Researcher: The target is UPF0102 protein ENV98_00765, from Bacteria candidate phyla.

Target sequence: MDPRNLGRLGERVAEKFLKKKGYQILSRNFKRKWGELDLVGKKKGKIIFFEVKTSLEKEGFSPENKINRKKKSQLCKISRLYLSENKFPTETPSQIDIIAITISPNHRIRIRHYQNALEDNYY

Starting minibinder: NEERREELIREASSFLAIALILLFNPNDDKIDIDIGDKNFKNKKDLFKYLKKQLKKLLKEAKKEDEDDIVFFIEAMLEEIEEEMEEIKKR

Modeller: All structures and binding outcomes here are predictions from modelling, not measurements.

Researcher: What does L23Y+F24R do to the binder?

Modeller: Predicted affinity is lower. Binder Leu23 originally makes a backbone hydrogen bond to target Asn5, while Phe24 rests against target Met1 and Asn5. The variant has no reliable pose, so lost aromatic packing is only a possible cause.

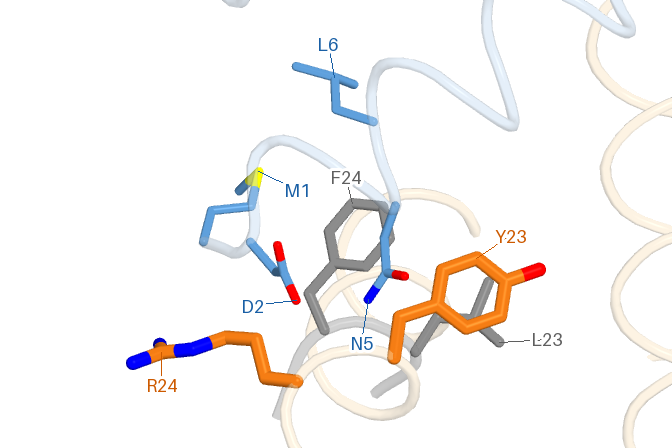
L23Y+F24R near target Met1, Asp2, Asn5 and Leu6, with old side chains gray, new ones orange and target residues blue. Each close-up shows one of several predicted models, with close polar atoms joined by dashes; a bond that most other predictions lack is treated as absent in the text.

Researcher: What about E74R+E82Q, in helix 3?

Modeller: Computed binding goes down sharply. In the starting design, Glu74 lies against target Lys16 and Glu82 forms a salt bridge with target Arg12. The new contacts are uncertain, but removing acids and adding positive charge probably suits this basic patch poorly.

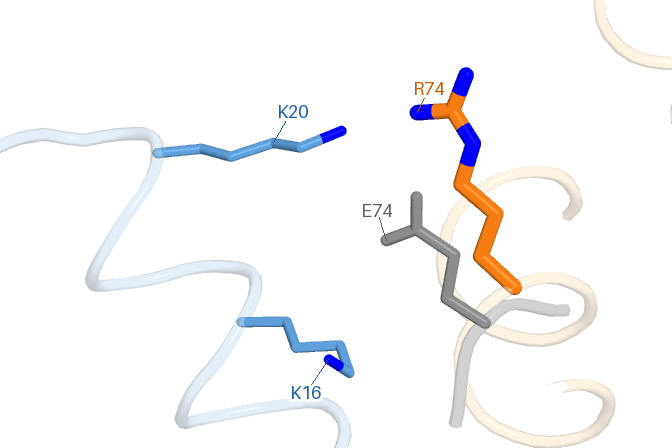
E74R beside target Lys16 and Lys20.

Researcher: And F72Q+E79M?

Modeller: It is predicted to bind more weakly. Binder Phe72 sits among target Leu9, Val13, Ile101 and Ile109, and Glu79 pairs with target Arg8 and Arg12. Burying polar glutamine or losing the salt bridges could explain it, though the variant cannot be placed confidently.

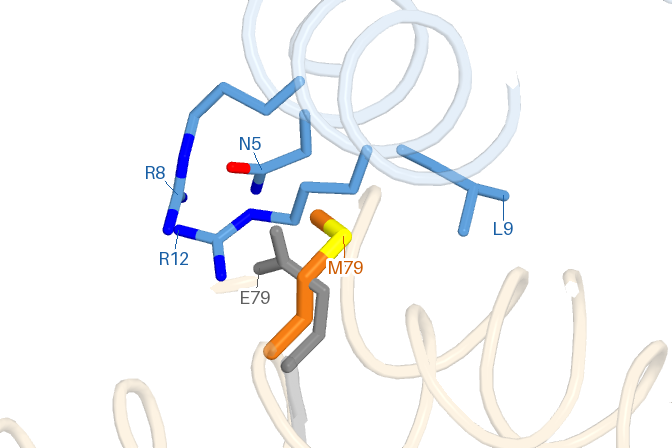
E79M with target Asn5, Arg8, Leu9 and Arg12.

Researcher: How does A17R+L20I, in helix 1, fare?

Modeller: Predicted affinity is much higher, and this becomes the working design. Where Ala17 had no stable contact, Arg17 hydrogen-bonds to the backbone of target Leu56 and Ile103 and leans on Ile103. Ile20 keeps leucine's contact with target Leu9 and adds Leu6 and Leu56. Either the polar anchoring or the broader hydrophobic packing may be responsible.

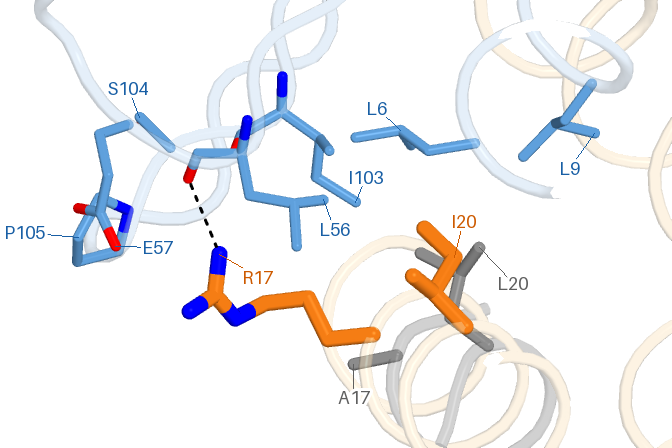
A17R+L20I among target Leu6, Leu9, Leu56 and Ile103.

Researcher: What happens with A12G+E86D?

Modeller: Computed binding is essentially unchanged, and neither substitution is kept. Gly12 gives up alanine's marginal contact with target Ile109, and neither acid at binder position 86 steadily engages the target.

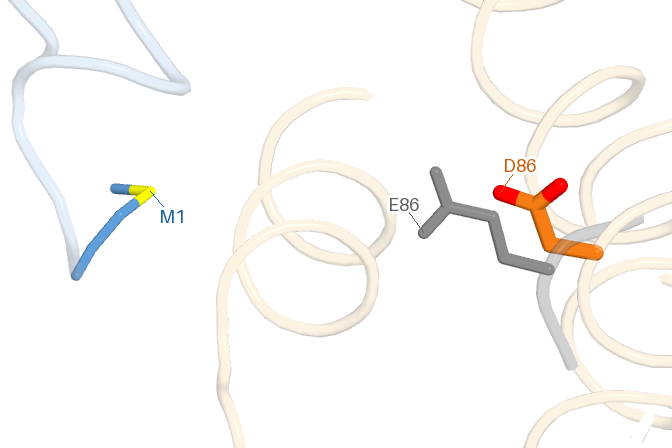
E86D shown with target Met1.

Researcher: And A12W+E86W at the same positions?

Modeller: That scores far below the working design. Trp12 packs against target Ile109, while Trp86 finds no lasting partner. Binder Arg17 and Asp68 gain contacts, but Ser13 loses target Ile109 and Ile20 loses target Leu9 and Leu56. The added bulk may unseat helix 1.

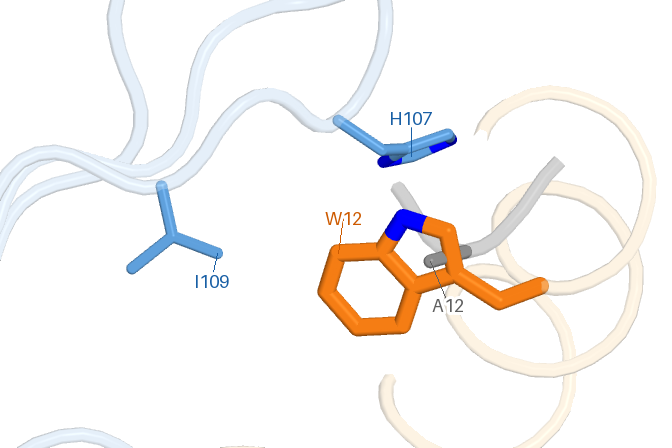
A12W beside target His107 and Ile109.

Researcher: What comes of S13T+N25Y?

Modeller: Computed binding goes up, and both substitutions carry forward. Thr13 stays against target His107, trading serine's hydrogen bond to that backbone and its Ile109 contact for packing on target Ile103. Binder loop position 25 has no steady contact before or after. Binder Leu23, Phe24 and Glu83 also pick up target Arg4, so the benefit may be indirect.

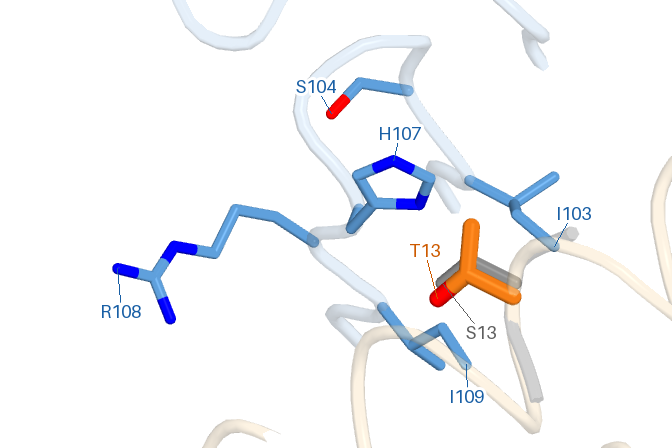
S13T near target Ile103, His107 and Ile109.

Researcher: How about A12I+E79L?

Modeller: The pair is computed to be unfavorable. Ile12 only grazes target Ile109, where alanine had no stable contact. Leu79 touches target Leu9 and Arg12 but cannot make glutamate's salt bridges to target Arg4, Arg8 and Arg12, which suggests that charge matters here.

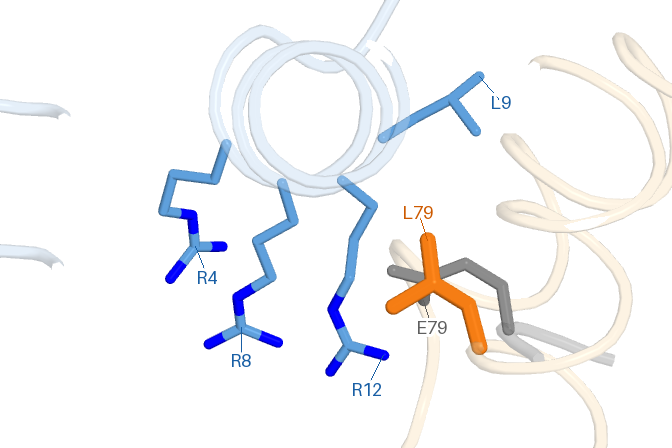
E79L with target Arg4, Arg8, Leu9 and Arg12.

Researcher: What does F71Y+E74R give?

Modeller: Predicted affinity is lower. Tyr71 retains phenylalanine's contacts with target Lys16, Phe17, Lys20 and Ile111. Arg74 still lies against target Lys16, but now brings like charges together. Repulsion is plausible, although the tyrosine's effect is not isolated.

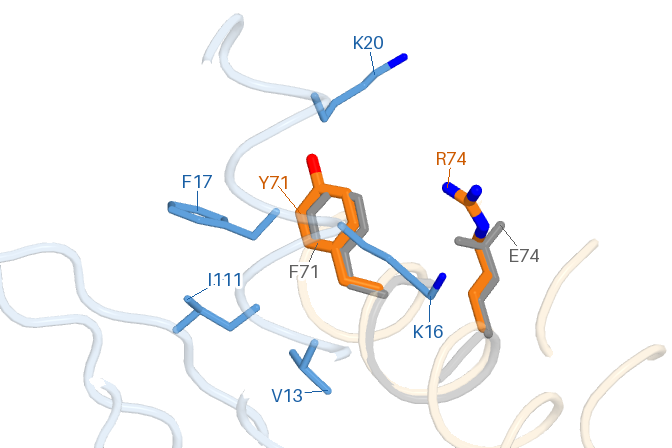
F71Y+E74R near target Lys16, Phe17, Lys20 and Ile111.

Researcher: And F72Y+A75W?

Modeller: Computed binding goes down steeply. Binder Ala75 fits against Arg12, Val13 and Lys16 on the target helix, and Phe72 faces a hydrophobic patch. Tryptophan may be too large and the tyrosine hydroxyl awkward to bury, but no dependable pose confirms either.

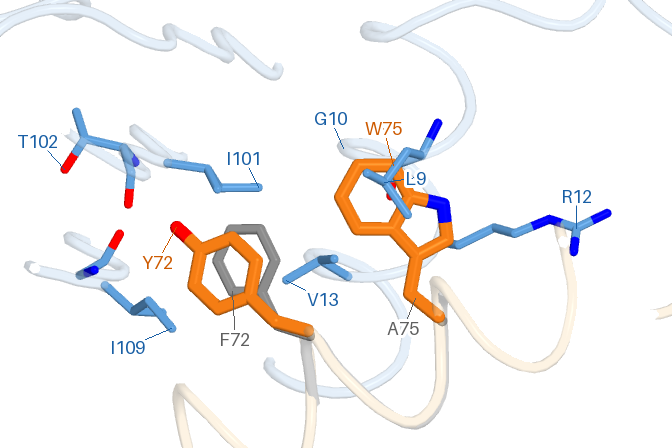
F72Y+A75W laid onto the earlier design's pose, with target Leu9, Arg12, Val13, Ile101 and Ile109.

Researcher: What is the effect of I9Q+I21Y?

Modeller: It is predicted to bind more tightly and becomes the working design. Binder Ile9 only brushed target His107 and Arg108; Gln9 rests on Arg108 and hydrogen-bonds to the backbone of Ile109 in that strand. Tyr21 reaches target Leu56, whereas Ile21 had no regular partner. Both additions may contribute.

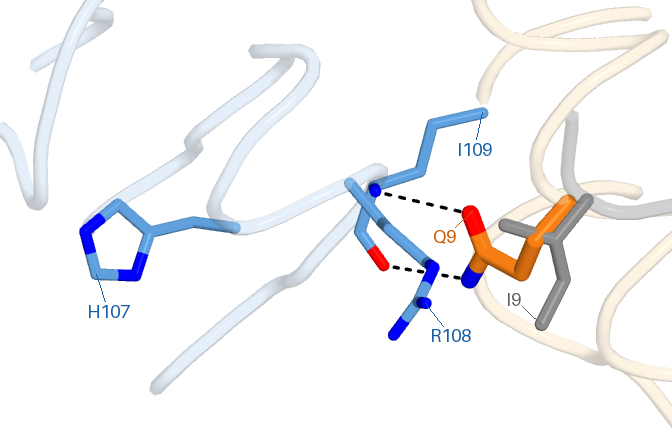
I9Q beside target His107, Arg108 and Ile109.

Researcher: How does L16I+I35V compare?

Modeller: It scores below the working design. Binder Leu16 packs against target Ile103 and Ile109, but Ile16 just skims Ile109, and binder Arg17 and Ile20 lose target Leu56. Position 35 makes no steady contact either way, so isoleucine's different branching is the likelier cause.

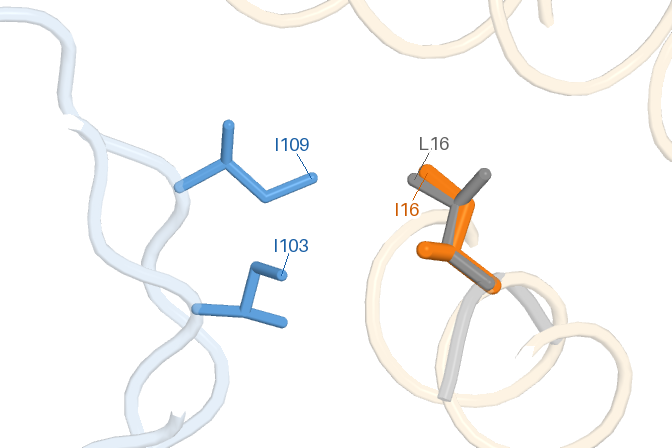
L16I with target Ile103 and Ile109.

Researcher: What about D65G+F72A?

Modeller: Predicted affinity is about the same, and the working design stays. Binder position 65 has no stable contact in either form. Phe72 touches target Leu9, Val13, Ile101, Ile103 and Ile109, whereas Ala72 scarcely reaches Val13 and Ile109. The contacts do not explain why this loss is tolerated.

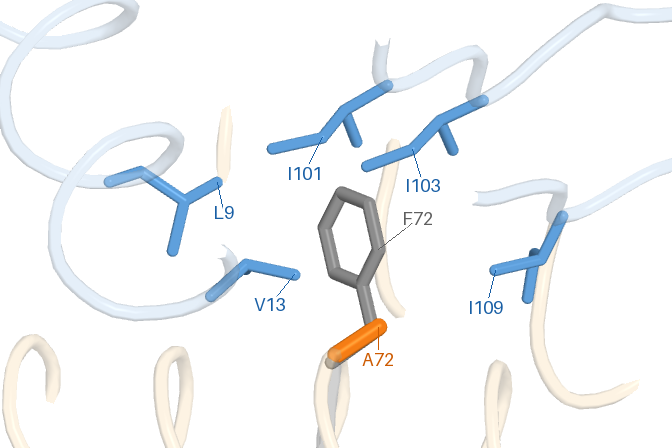
F72A among target Leu9, Val13, Ile101, Ile103 and Ile109.

Researcher: And L16Y+Y25W?

Modeller: This design is predicted to bind far more weakly. Tyr16 keeps target Ile103 but swaps Ile109 for Leu9. Binder Tyr25 by now rests on target Pro3 and Leu56, and Trp25 loses both. Neighboring contacts shift too, suggesting that the larger rings disturb the fit.

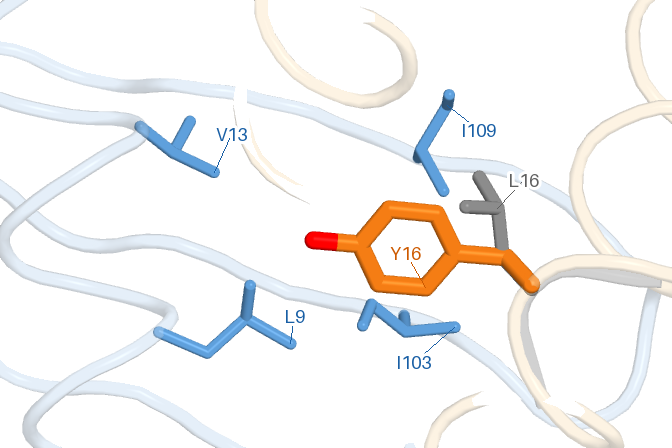
L16Y near target Leu9, Val13, Ile103 and Ile109.

Researcher: Where does F71R+E82R land?

Modeller: It scores far below the working design. It replaces the ring lying against target Lys16, Phe17, Lys20 and Ile111, and the acid paired with target Arg12. The new pose is uncertain, but both arginines would probably face positive charges.

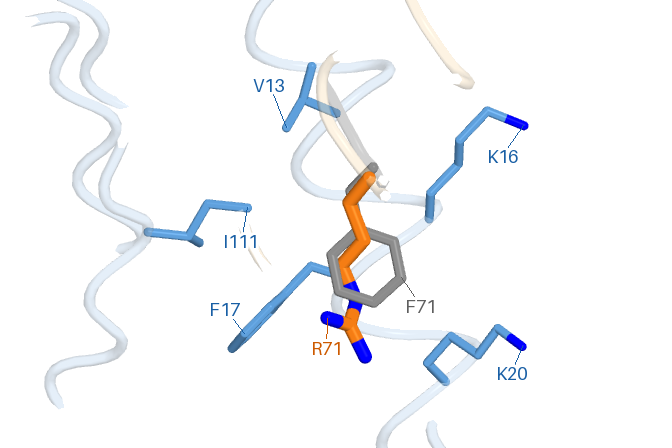
F71R with target Lys16, Phe17, Lys20 and Ile111.

Researcher: What happens with F71W+E78W?

Modeller: Predicted affinity is much lower. Trp71 keeps phenylalanine's partners, while Trp78 merely leans on target Arg12, giving up glutamate's salt bridges to Arg12 and Lys16. Binder Glu82 also loses its bridge, though Glu74 gains one to target Lys16. Weakened charge pairing is a likely contributor.

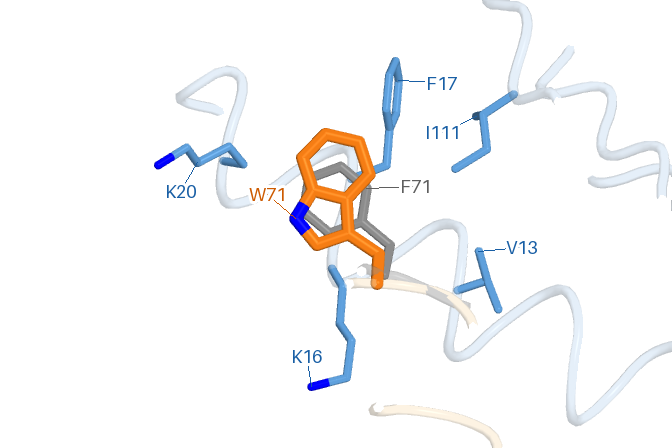
F71W beside target Lys16, Phe17, Lys20 and Ile111.

Researcher: And D68R+E82D?

Modeller: That is computed to be unfavorable. Asp82 preserves the salt bridge to target Arg12. Asp68 hydrogen-bonded to the backbone of target Ile111, but Arg68 bonds to that of Ile109, which binder Gln9 loses. Binder Phe71 also loses target Ile111, so the long arginine may displace useful contacts.

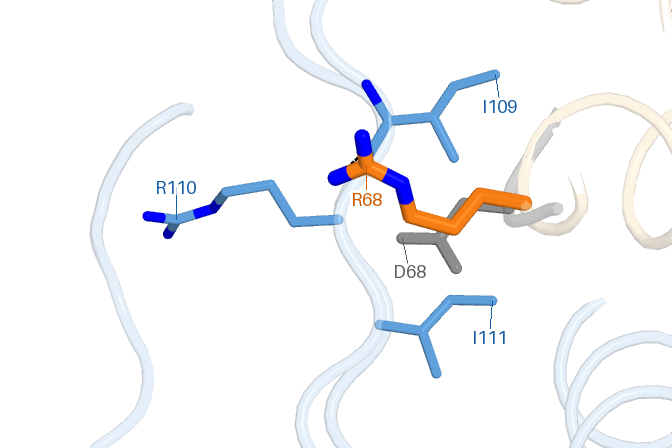
D68R near target Ile109, Arg110 and Ile111.

Researcher: Which design is best overall?

Modeller: The one carrying I9Q+S13T+A17R+L20I+I21Y+N25Y. Its predicted affinity is much higher than the starting design's, and its interface is modelled with confidence.

Final sequence: NEERREELQREATSFLRIAIYLLFYPNDDKIDIDIGDKNFKNKKDLFKYLKKQLKKLLKEAKKEDEDDIVFFIEAMLEEIEEEMEEIKKR

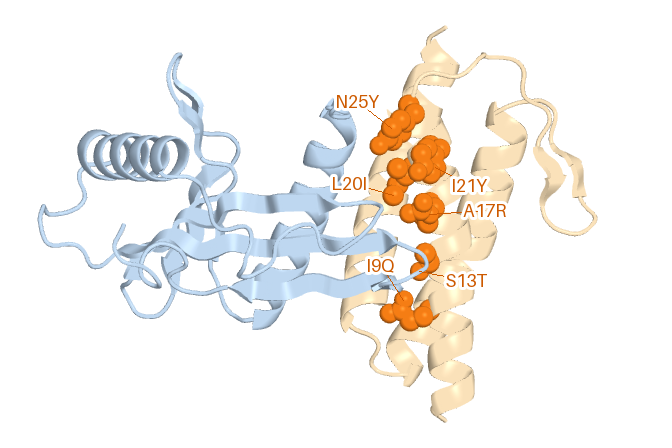
The final complex, with the target pale blue, the binder pale orange and side chains that differ from the start as orange spheres.

Researcher: What does this target want from a binder?

Modeller: On binder helix 1, the predictions favor side chains that hydrogen-bond to the target backbone, Gln9 and Arg17, alongside hydrophobic packing. Leu16 covers target Ile103 and Ile109, while Ile20, Tyr21, Phe24 and loop residue Tyr25 cover the area around target Leu6, Leu9 and Leu56.

On helix 3, they favor acids at 74, 78, 79 and 82 facing target Arg8, Arg12 and Lys16, together with Asp68 at the target strand, aromatic Phe71 and small Ala75. The Phe72 ring appears dispensable despite its many contacts.

They disfavor removing those acids, adding positive charge to helix 3, replacing Leu16, or putting bulky residues at 12 and 75 or polar ones at 72. Because the substitutions come in pairs, each single-position preference remains an inference.